The target was an HPt domain-containing protein from Stappiaceae, possibly a single domain of a longer chain. Its binding site was mostly helical, joining one face of a helix near the N-terminus to the end of a later helix and nearby loops.

Target sequence: MTDALKTKTAQLVAAYERRLDKDKSELVSSLAAVRNGNATNGFEIVRYIAHRLVGSAHLFGCDDLDLPARTVEKMVDCGADTSLIIQAVNKLVEQIDQSLLAGLEQPDWLDPHAD

The binder was a nanobody that started as: QLQLVESGGGLVQPGGSLRLSCAASGFFFEGSAMAWVRQPHGKGLEYIAQIRVDPSLKYYSDSVKGRFTISRDNAKNTLYLQMNSLKPEDTAMYYCAKSNRPRGPENLYKGQGTQVTVSS

The two are predicted to dock like this:
Amino acid sequence: MTDALKTKTAQLVAAYERRLDKDKSELVSSLAAVRNGNATNGFEIVRYIAHRLVGSAHLFGCDDLDLPARTVEKMVDCGADTSLIIQAVNKLVEQIDQSLLAGLEQPDWLDPHAD
Amino acid sequence: QLQLVESGGGLVQPGGSLRLSCAASGFFFEGSAMAWVRQPHGKGLEYIAQIRVDPSLKYYSDSVKGRFTISRDNAKNTLYLQMNSLKPEDTAMYYCAKSNRPRGPENLYKGQGTQVTVSS
């Protein structure tokens, strides 16, 4: 792997680490909004974040975010009980923490010699 | 071949300090989150500190927070652990670690370790 590709790889991993931290913080804040009577807005934000995580997590080896994120997205879309949505969001937040502690995989999709 | 070689352990009195080093090779160090774990004799592994690819992002367990500092030097492919205010409870084998998926302490790629003994 060239030095330029290594530098870009490290920058992408660092950026996704920061994105996961920000997503976690915004998920927690949105649950506070739900508890304060702003459930519609809080669930819209939660759904949007979950949708983005489904689309991006596999690029960094975080496939274990897929099921928790899809669960949140589906529960919001089908109008599930607020307590169930909060529980699903808390599980997603826990999984984000675990993914950060495990470390992200470096993207191999930048390496022209990777399958 | 991936290698992690720890050094800097030894015998120290309570209240003393040690600095551990870990020389890394065989993988892209700068693009990897790195950790220190420890294992007291006859006990399980304890995950004590992590530094992310963004080195401003650090995690510490409650048992070491405020006393230990993790850092990295990407130019030298080296991970460090500064251990201050050492206690007898810190006696353990210390390992430099890189996580592999799936997650868990049992899935860590770690070196041979360096012994730290805190005793009067």
């Amino acid at each position: 792997m060239t030095d330029a590709l290594k530098t870009k790889t490290a920058q992408l991993v660092a950026a996704y680490e920061r994105r996961l931290d920000k997503d976690k913080s915004e998920l927690v804040s949105s649950l506070a909004a739900v508890r304060n009577g702003n459930a519609t807005n809080g669930f819209e934000i939660v759904r949007y974040i979950a949708h983005r995580l489904v689309g991006s997590a596999h690029l960094f080896g975080c496939d274990d975010l897929d099921l928790p994120a899809r669960t949140v997205e589906k529960m919001v879309d089908c109008g599930a009980d607020t307590s169930l949505i909060i529980q699903a969001v808390n599980k997603l937040v826990e999984q984000i923490d675990q993914s950060l502690l495990a470390g992200l995989e470096q993207p191999d999709w930048l390496d022209p010699h990777a399958d | 071949q991936l290698q992690l070689v720890e050094s800097g352990g030894g015998l120290v009195q309570p209240g003393g300090s040690l600095r551990l080093s870990c020389a890394a090779s065989g993988f892209f160090f700068e693009g990897s989150a790195m950790a220190w774990v420890r294992q007291p004799h006859g006990k399980g592994l304890e995950y004590i500190a992590q530094i992310r690819v963004d080195p401003s992002l650090k995690y510490y367990s409650d048992s070491v927070k405020g006393r230990f500092t993790i850092s990295r030097d990407n130019a030298k492919n080296t991970l460090y652990l500064q251990m201050n205010s050492l206690k007898p409870e810190d006696t353990a084998m210390y390992y430099c670690a890189k996580s592999n998926r799936p997650r868990g302490p049992e899935n860590l790629y770690k070196g041979q370790g360096t012994q730290v003994t805190v005793s009067s």

Residues are numbered sequentially along each chain, not by an antibody scheme. All structures and binding outcomes here were computed, and none was checked by experiment.

In the starting model, binder F28, R52, V53, D54 and L57 lay along the target's early helix, between K6 and D21. Binder Y47, Q50 and Y59 gathered around target L101, while binder R101 and R103 reached the target stretches G61 to D64 and Q98 to E105. Each design made one or more swaps in the incumbent, the best binder up to that point.

The first design swapped S to Y at position 32, where the serine had hydrogen bonded to target Q106. Predicted binding was about the same, and the swap was not kept. The tyrosine rested against Q106 instead, apparently an even trade of a polar contact for packing.

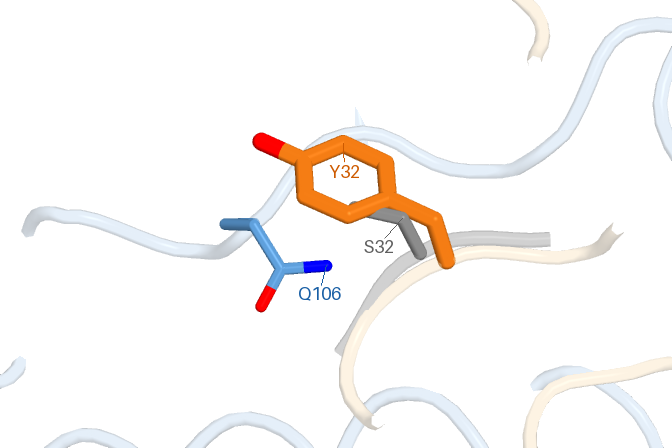
S to Y at position 32 beside target Q106, with the old side chain gray, the new one orange and target residues blue. Throughout, dashed lines are the polar contacts of just the one model drawn; a bond that most other predictions lack is treated as absent in the text.

The next design combined F to N at position 28, E to Q at position 30 and Y to R at position 59. F28 had packed against target K6 and A10, E30 had grazed A10, and Y59 had leaned on target L101. Together the swaps were predicted to be harmless but no help, so the incumbent stayed. Neither N28 nor Q30 held a steady contact, while R59 formed a salt bridge with target D21 and lay against L100 and L101. The binder also shifted, so new contacts may have offset lost ones.

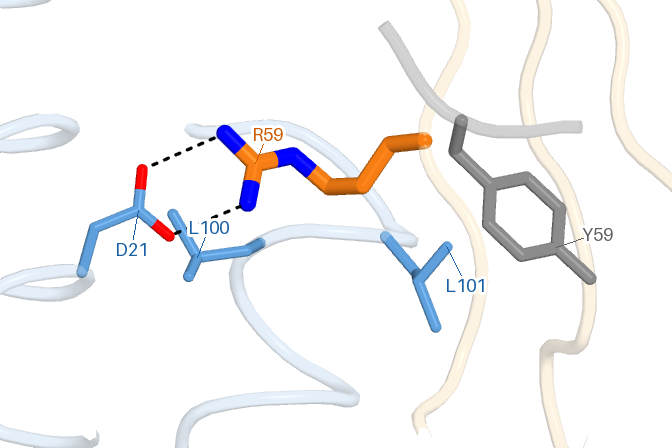
Y to R at position 59, with target D21, L100 and L101.

Swapping D to S at position 54 replaced a residue that touched target A14, formed a salt bridge with R18 and hydrogen bonded through its backbone to E17. Computed binding went down. No reliable pose emerged, so it is only an inference that serine was too short to span A14 and R18.

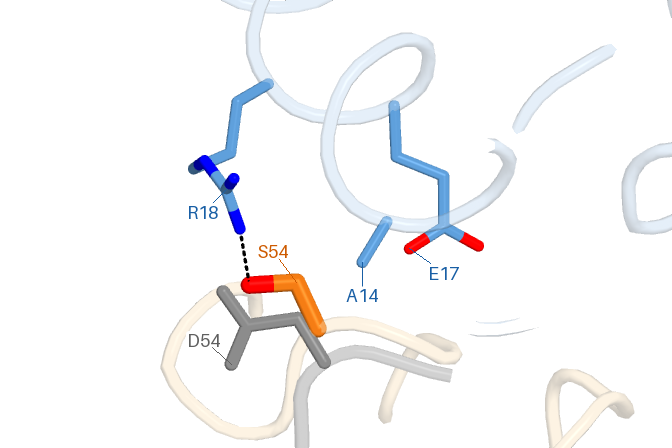
D to S at position 54, with target A14, E17 and R18.

Binder Q50 had hydrogen bonded to the backbone of target L100 and L101 and packed against L101. A swap of Q to Y at position 50 was predicted to be very harmful. The binder could not be placed with confidence. A rigid aromatic ring probably could not fit where the slimmer amide met the end of the helix.

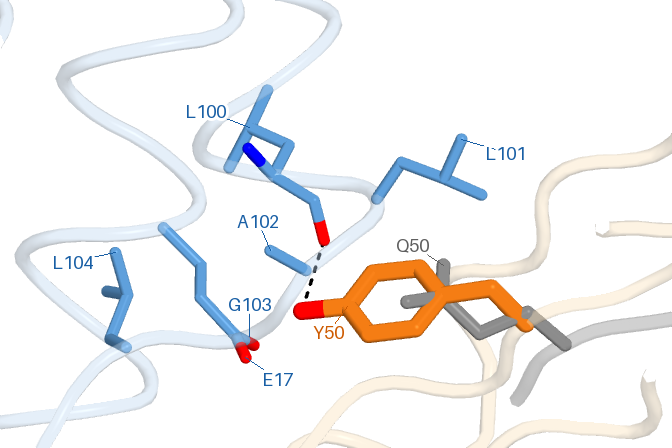
Q to Y at position 50, with target E17 and L100 through L104.

Another design swapped S to T at position 32, again replacing the hydrogen bond partner of target Q106. Computed binding hardly moved, and the starting design remained the incumbent. Threonine made no lasting contact, which suggested that the serine's bond contributed little.

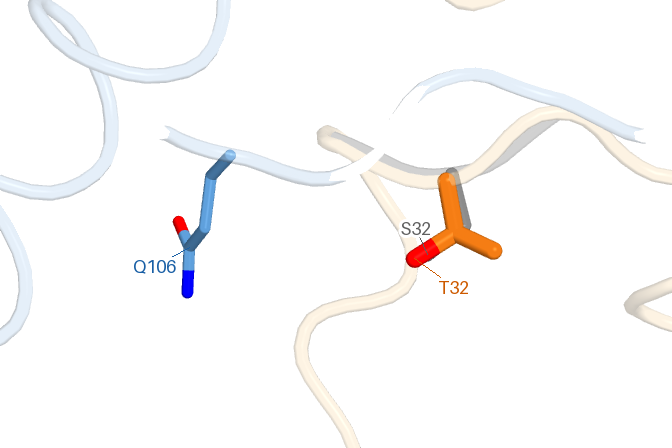
S to T at position 32, with target Q106.

Three swaps then came together: Q to I at position 50, V to H at position 53 and R to V at position 101. Q50 had held the target backbone at L100 and L101, V53 had nestled among target A10, V13, A14 and E17, and R101 had bonded to the target backbone at G61, S99 and G103. Predicted binding was far weaker, with no dependable pose. Lost hydrogen bonds and crowding at the early helix were both plausible causes, but this design could not separate them.

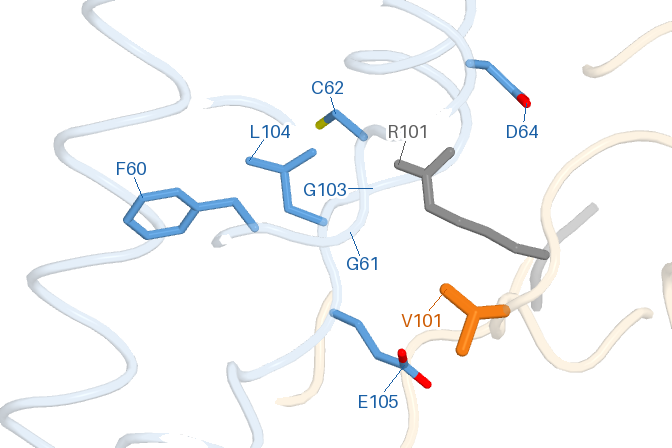
R to V at position 101, with target G61, D64, G103, E105 and their neighbours.

A swap of R to K at position 101 followed. Besides its bonds to the target backbone, the arginine had packed against target G61 and E105. The swap was predicted to strengthen binding, and this design became the incumbent. Lysine itself only touched E105, but binder R103 gained hydrogen bonds to the backbone of target S99 and G103, along with packing on E105. The benefit may have come from letting that neighbouring arginine move into the vacated site.

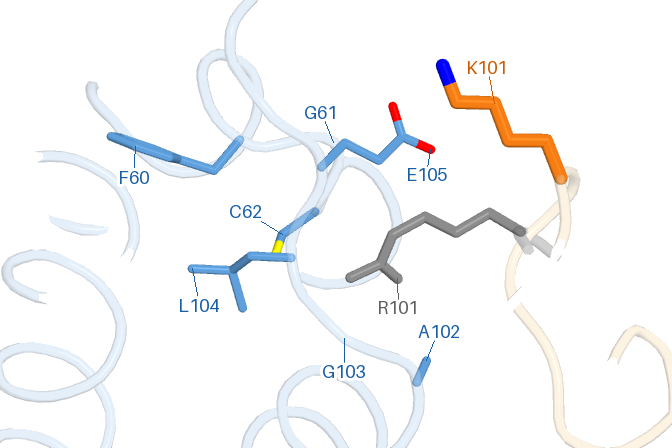
R to K at position 101, with target F60 through C62 and A102 through E105.

On that background came D to N at position 54, where the aspartate lay against target A14 and R18 and paired with the charge of R18. Computed binding fell sharply. Asparagine retained only the backbone hydrogen bond to target E17, and binder L57 lost its contact with E17. A side chain this short may have needed its charge to stay seated against the helix.

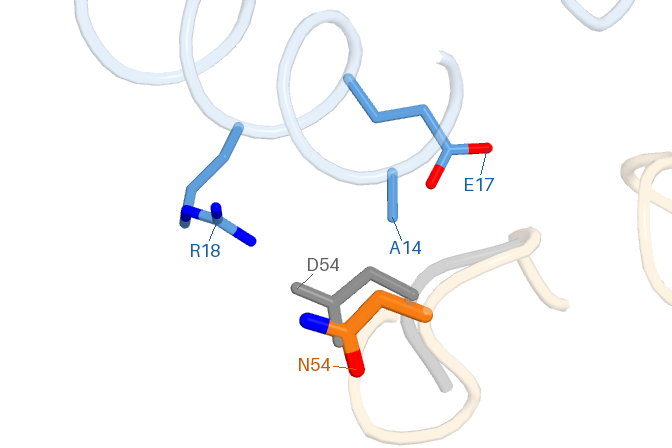
D to N at position 54, with target A14, E17 and R18.

The incumbent's K101, whose one contact was target E105, was replaced in a swap of K to N at position 101. Predicted binding was weaker. Asparagine bonded to the target backbone at G61 and G103, but binder R103 lost its bonds to the backbone of target G61 and S99. The new contacts seemed to come at the expense of more useful ones.

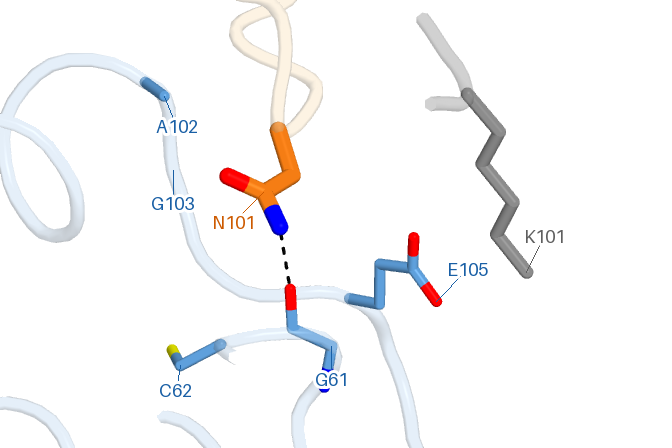
K to N at position 101, with the old binder laid onto the new pose near target G61, C62, A102, G103 and E105.

The swap of Y to R at position 59 was then tried alone, removing the ring that rested on target L101. It was predicted to weaken binding greatly. Arginine still touched L101 and found a salt bridge with target D97, but binder G31, D54 and L57 lost contacts with target Q106, A14 and E17, respectively. The new pairing may have pulled the binder off its seat. When this swap was tolerated earlier, the surrounding sequence, the pose and the salt bridge partner had all differed.

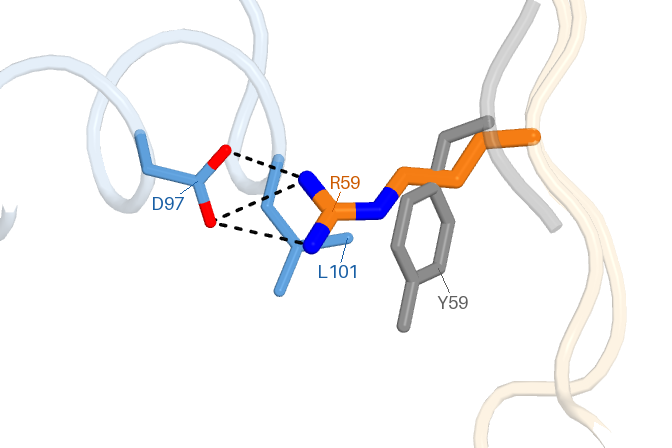
Y to R at position 59, with target D97 and L101.

The next design swapped D to Q at position 54, giving up the aspartate that packed against target A14 and formed the salt bridge with R18. Computed binding went up, and Q54 joined K101 in a new incumbent. Glutamine preserved the packing on A14 and R18 and the backbone bond to E17, although binder R52 lost its salt bridge with target D21. A negative charge was evidently dispensable here. Glutamine's extra length probably let it cover a surface that serine and asparagine could not.

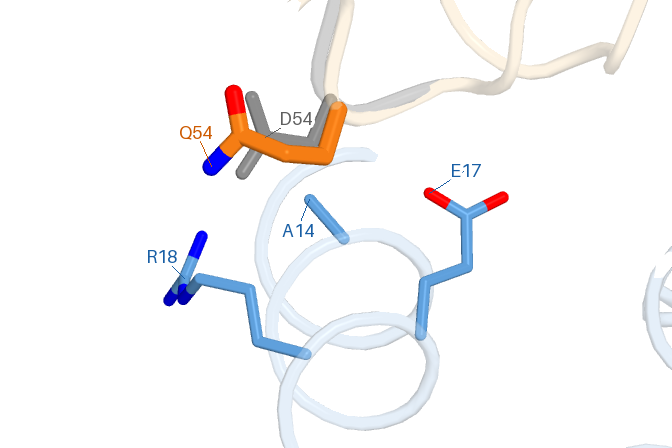
D to Q at position 54, with target A14, E17 and R18.

By then binder R103 formed a salt bridge with target D64, bonded to the target backbone at G61, S99 and G103, and packed against the surrounding loops. Swapping R to P at position 103 was predicted to be harmful. Proline settled against target Q98, L101 and A102, but with no charge or hydrogen bond donor it presumably could not replace that polar network.

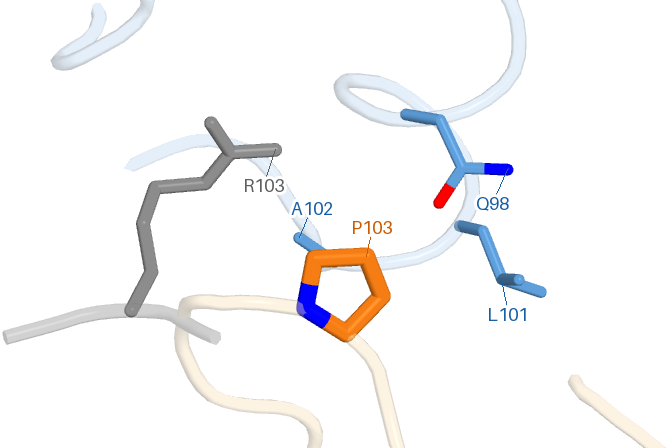
R to P at position 103, with the old binder laid onto the new pose near target Q98, L101 and A102.

Another design joined S to Y at position 32, K to R at position 101 and P to S at position 102. In the incumbent, S32 only brushed target Q106, K101 only brushed target E105, and P102 had no consistent partner. Predicted binding was stronger, and all three swaps were carried forward. Y32 packed against Q106, and S102 lightly touched target A102. The restored R101 bonded to target G61, S99, A102 and G103 and formed a salt bridge with D64, while binder R103 moved from target G61 and C62 toward Q98. Removing the proline may have freed the loop to seat R101 better, though no swap could be credited alone.

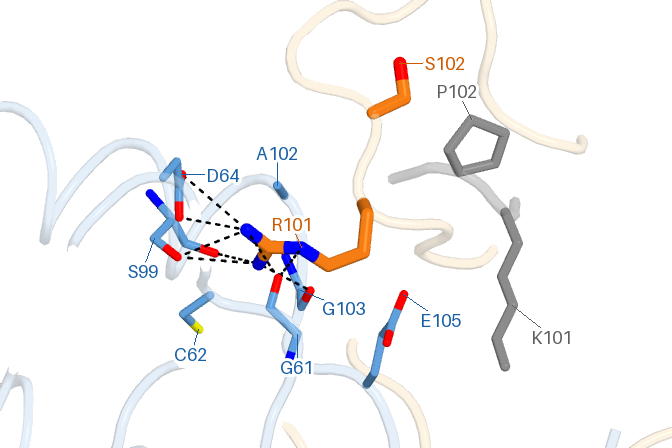
K to R at position 101 and P to S at position 102, with the old binder laid onto the new pose near target G61, D64, S99, A102 and G103.

From there, a design swapped F to H at position 28, L to D at position 57 and R to S at position 103. F28 had covered target K6 and A10, L57 had lain across target E17, R18 and D21, and R103 had engaged target D64 and Q98. Computed binding dropped steeply. H28 still reached K6, but S103 had no stable contact, and D57 put a negative charge beside E17 and D21. Repulsion and the lost salt bridge were likely contributors, with their shares unknown.

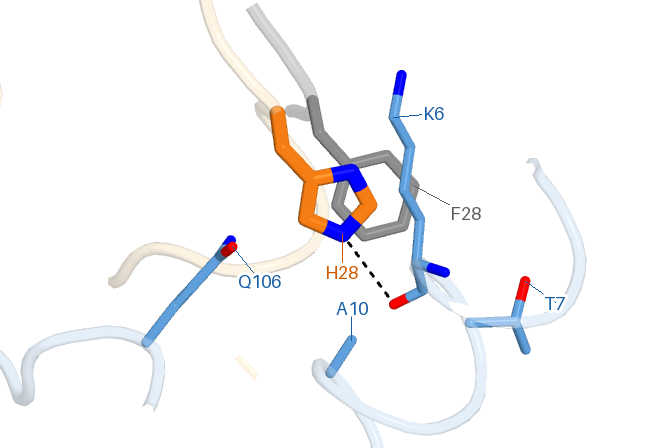
F to H at position 28, with target K6, T7, A10 and Q106.

Made on its own, V to H at position 53 replaced the valine that sat among target A10, V13, A14 and E17. Predicted binding was much weaker, and no trustworthy pose was found. The larger, more polar ring probably did not fit this close, largely hydrophobic patch, which could also help explain the earlier triple swap that included it.

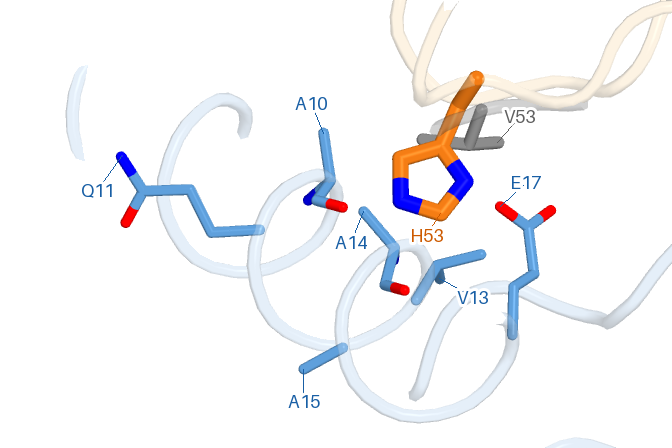
V to H at position 53, with the variant laid onto the earlier design's pose near target A10, V13, A14 and E17.

A swap of Y to H at position 59 put a different ring in place of the tyrosine on target L101. It was predicted to be very harmful. Histidine scarcely reached L101, and binder R103 lost its packing against target Q98. The leucine appeared to need a broader, more hydrophobic face over it.

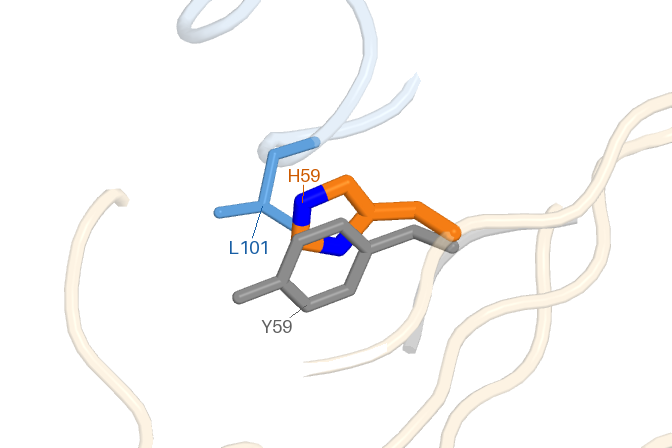
Y to H at position 59, with target L101.

The best design overall was the incumbent carrying Y32, Q54 and S102: QLQLVESGGGLVQPGGSLRLSCAASGFFFEGYAMAWVRQPHGKGLEYIAQIRVQPSLKYYSDSVKGRFTISRDNAKNTLYLQMNSLKPEDTAMYYCAKSNRSRGPENLYKGQGTQVTVSS

Its net changes were S to Y at position 32, D to Q at position 54 and P to S at position 102, since position 101 had returned to arginine. Its predicted binding was far stronger than that of the starting design, and its interface was modelled with confidence.

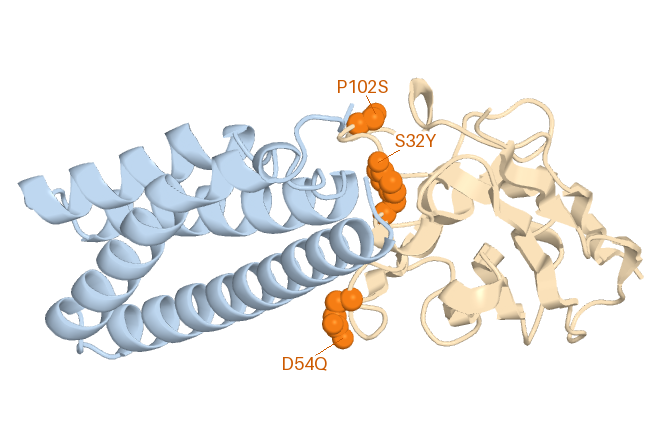
The whole final complex, with the target pale blue, the binder pale orange and side chains that differ from the start as orange spheres.

Taken together, the predictions favored a binder that held three parts of this target. Along the early helix, they favored a compact hydrophobic valine at binder position 53 and a side chain at 54 that stayed against target A14 and R18, with glutamine the best of those tried. Binder L57 covered a patch flanked by target E17 and D21, where an acid looked unwise. Around target L101, they favored binder Q50 for hydrogen bonds to the backbone and Y59 for broad aromatic packing, alongside the untested Y47. Near target G61, D64 and G103, they favored long basic side chains at binder positions 101 and 103, with an arginine bonding to the exposed backbone, and the best design had serine between them. Binder position 32 was tolerant. The predictions argued against bulky rings at 50 or 53, short neutral residues at 54 or 101, lone swaps to arginine or histidine at 59, and giving up the arginine at 103.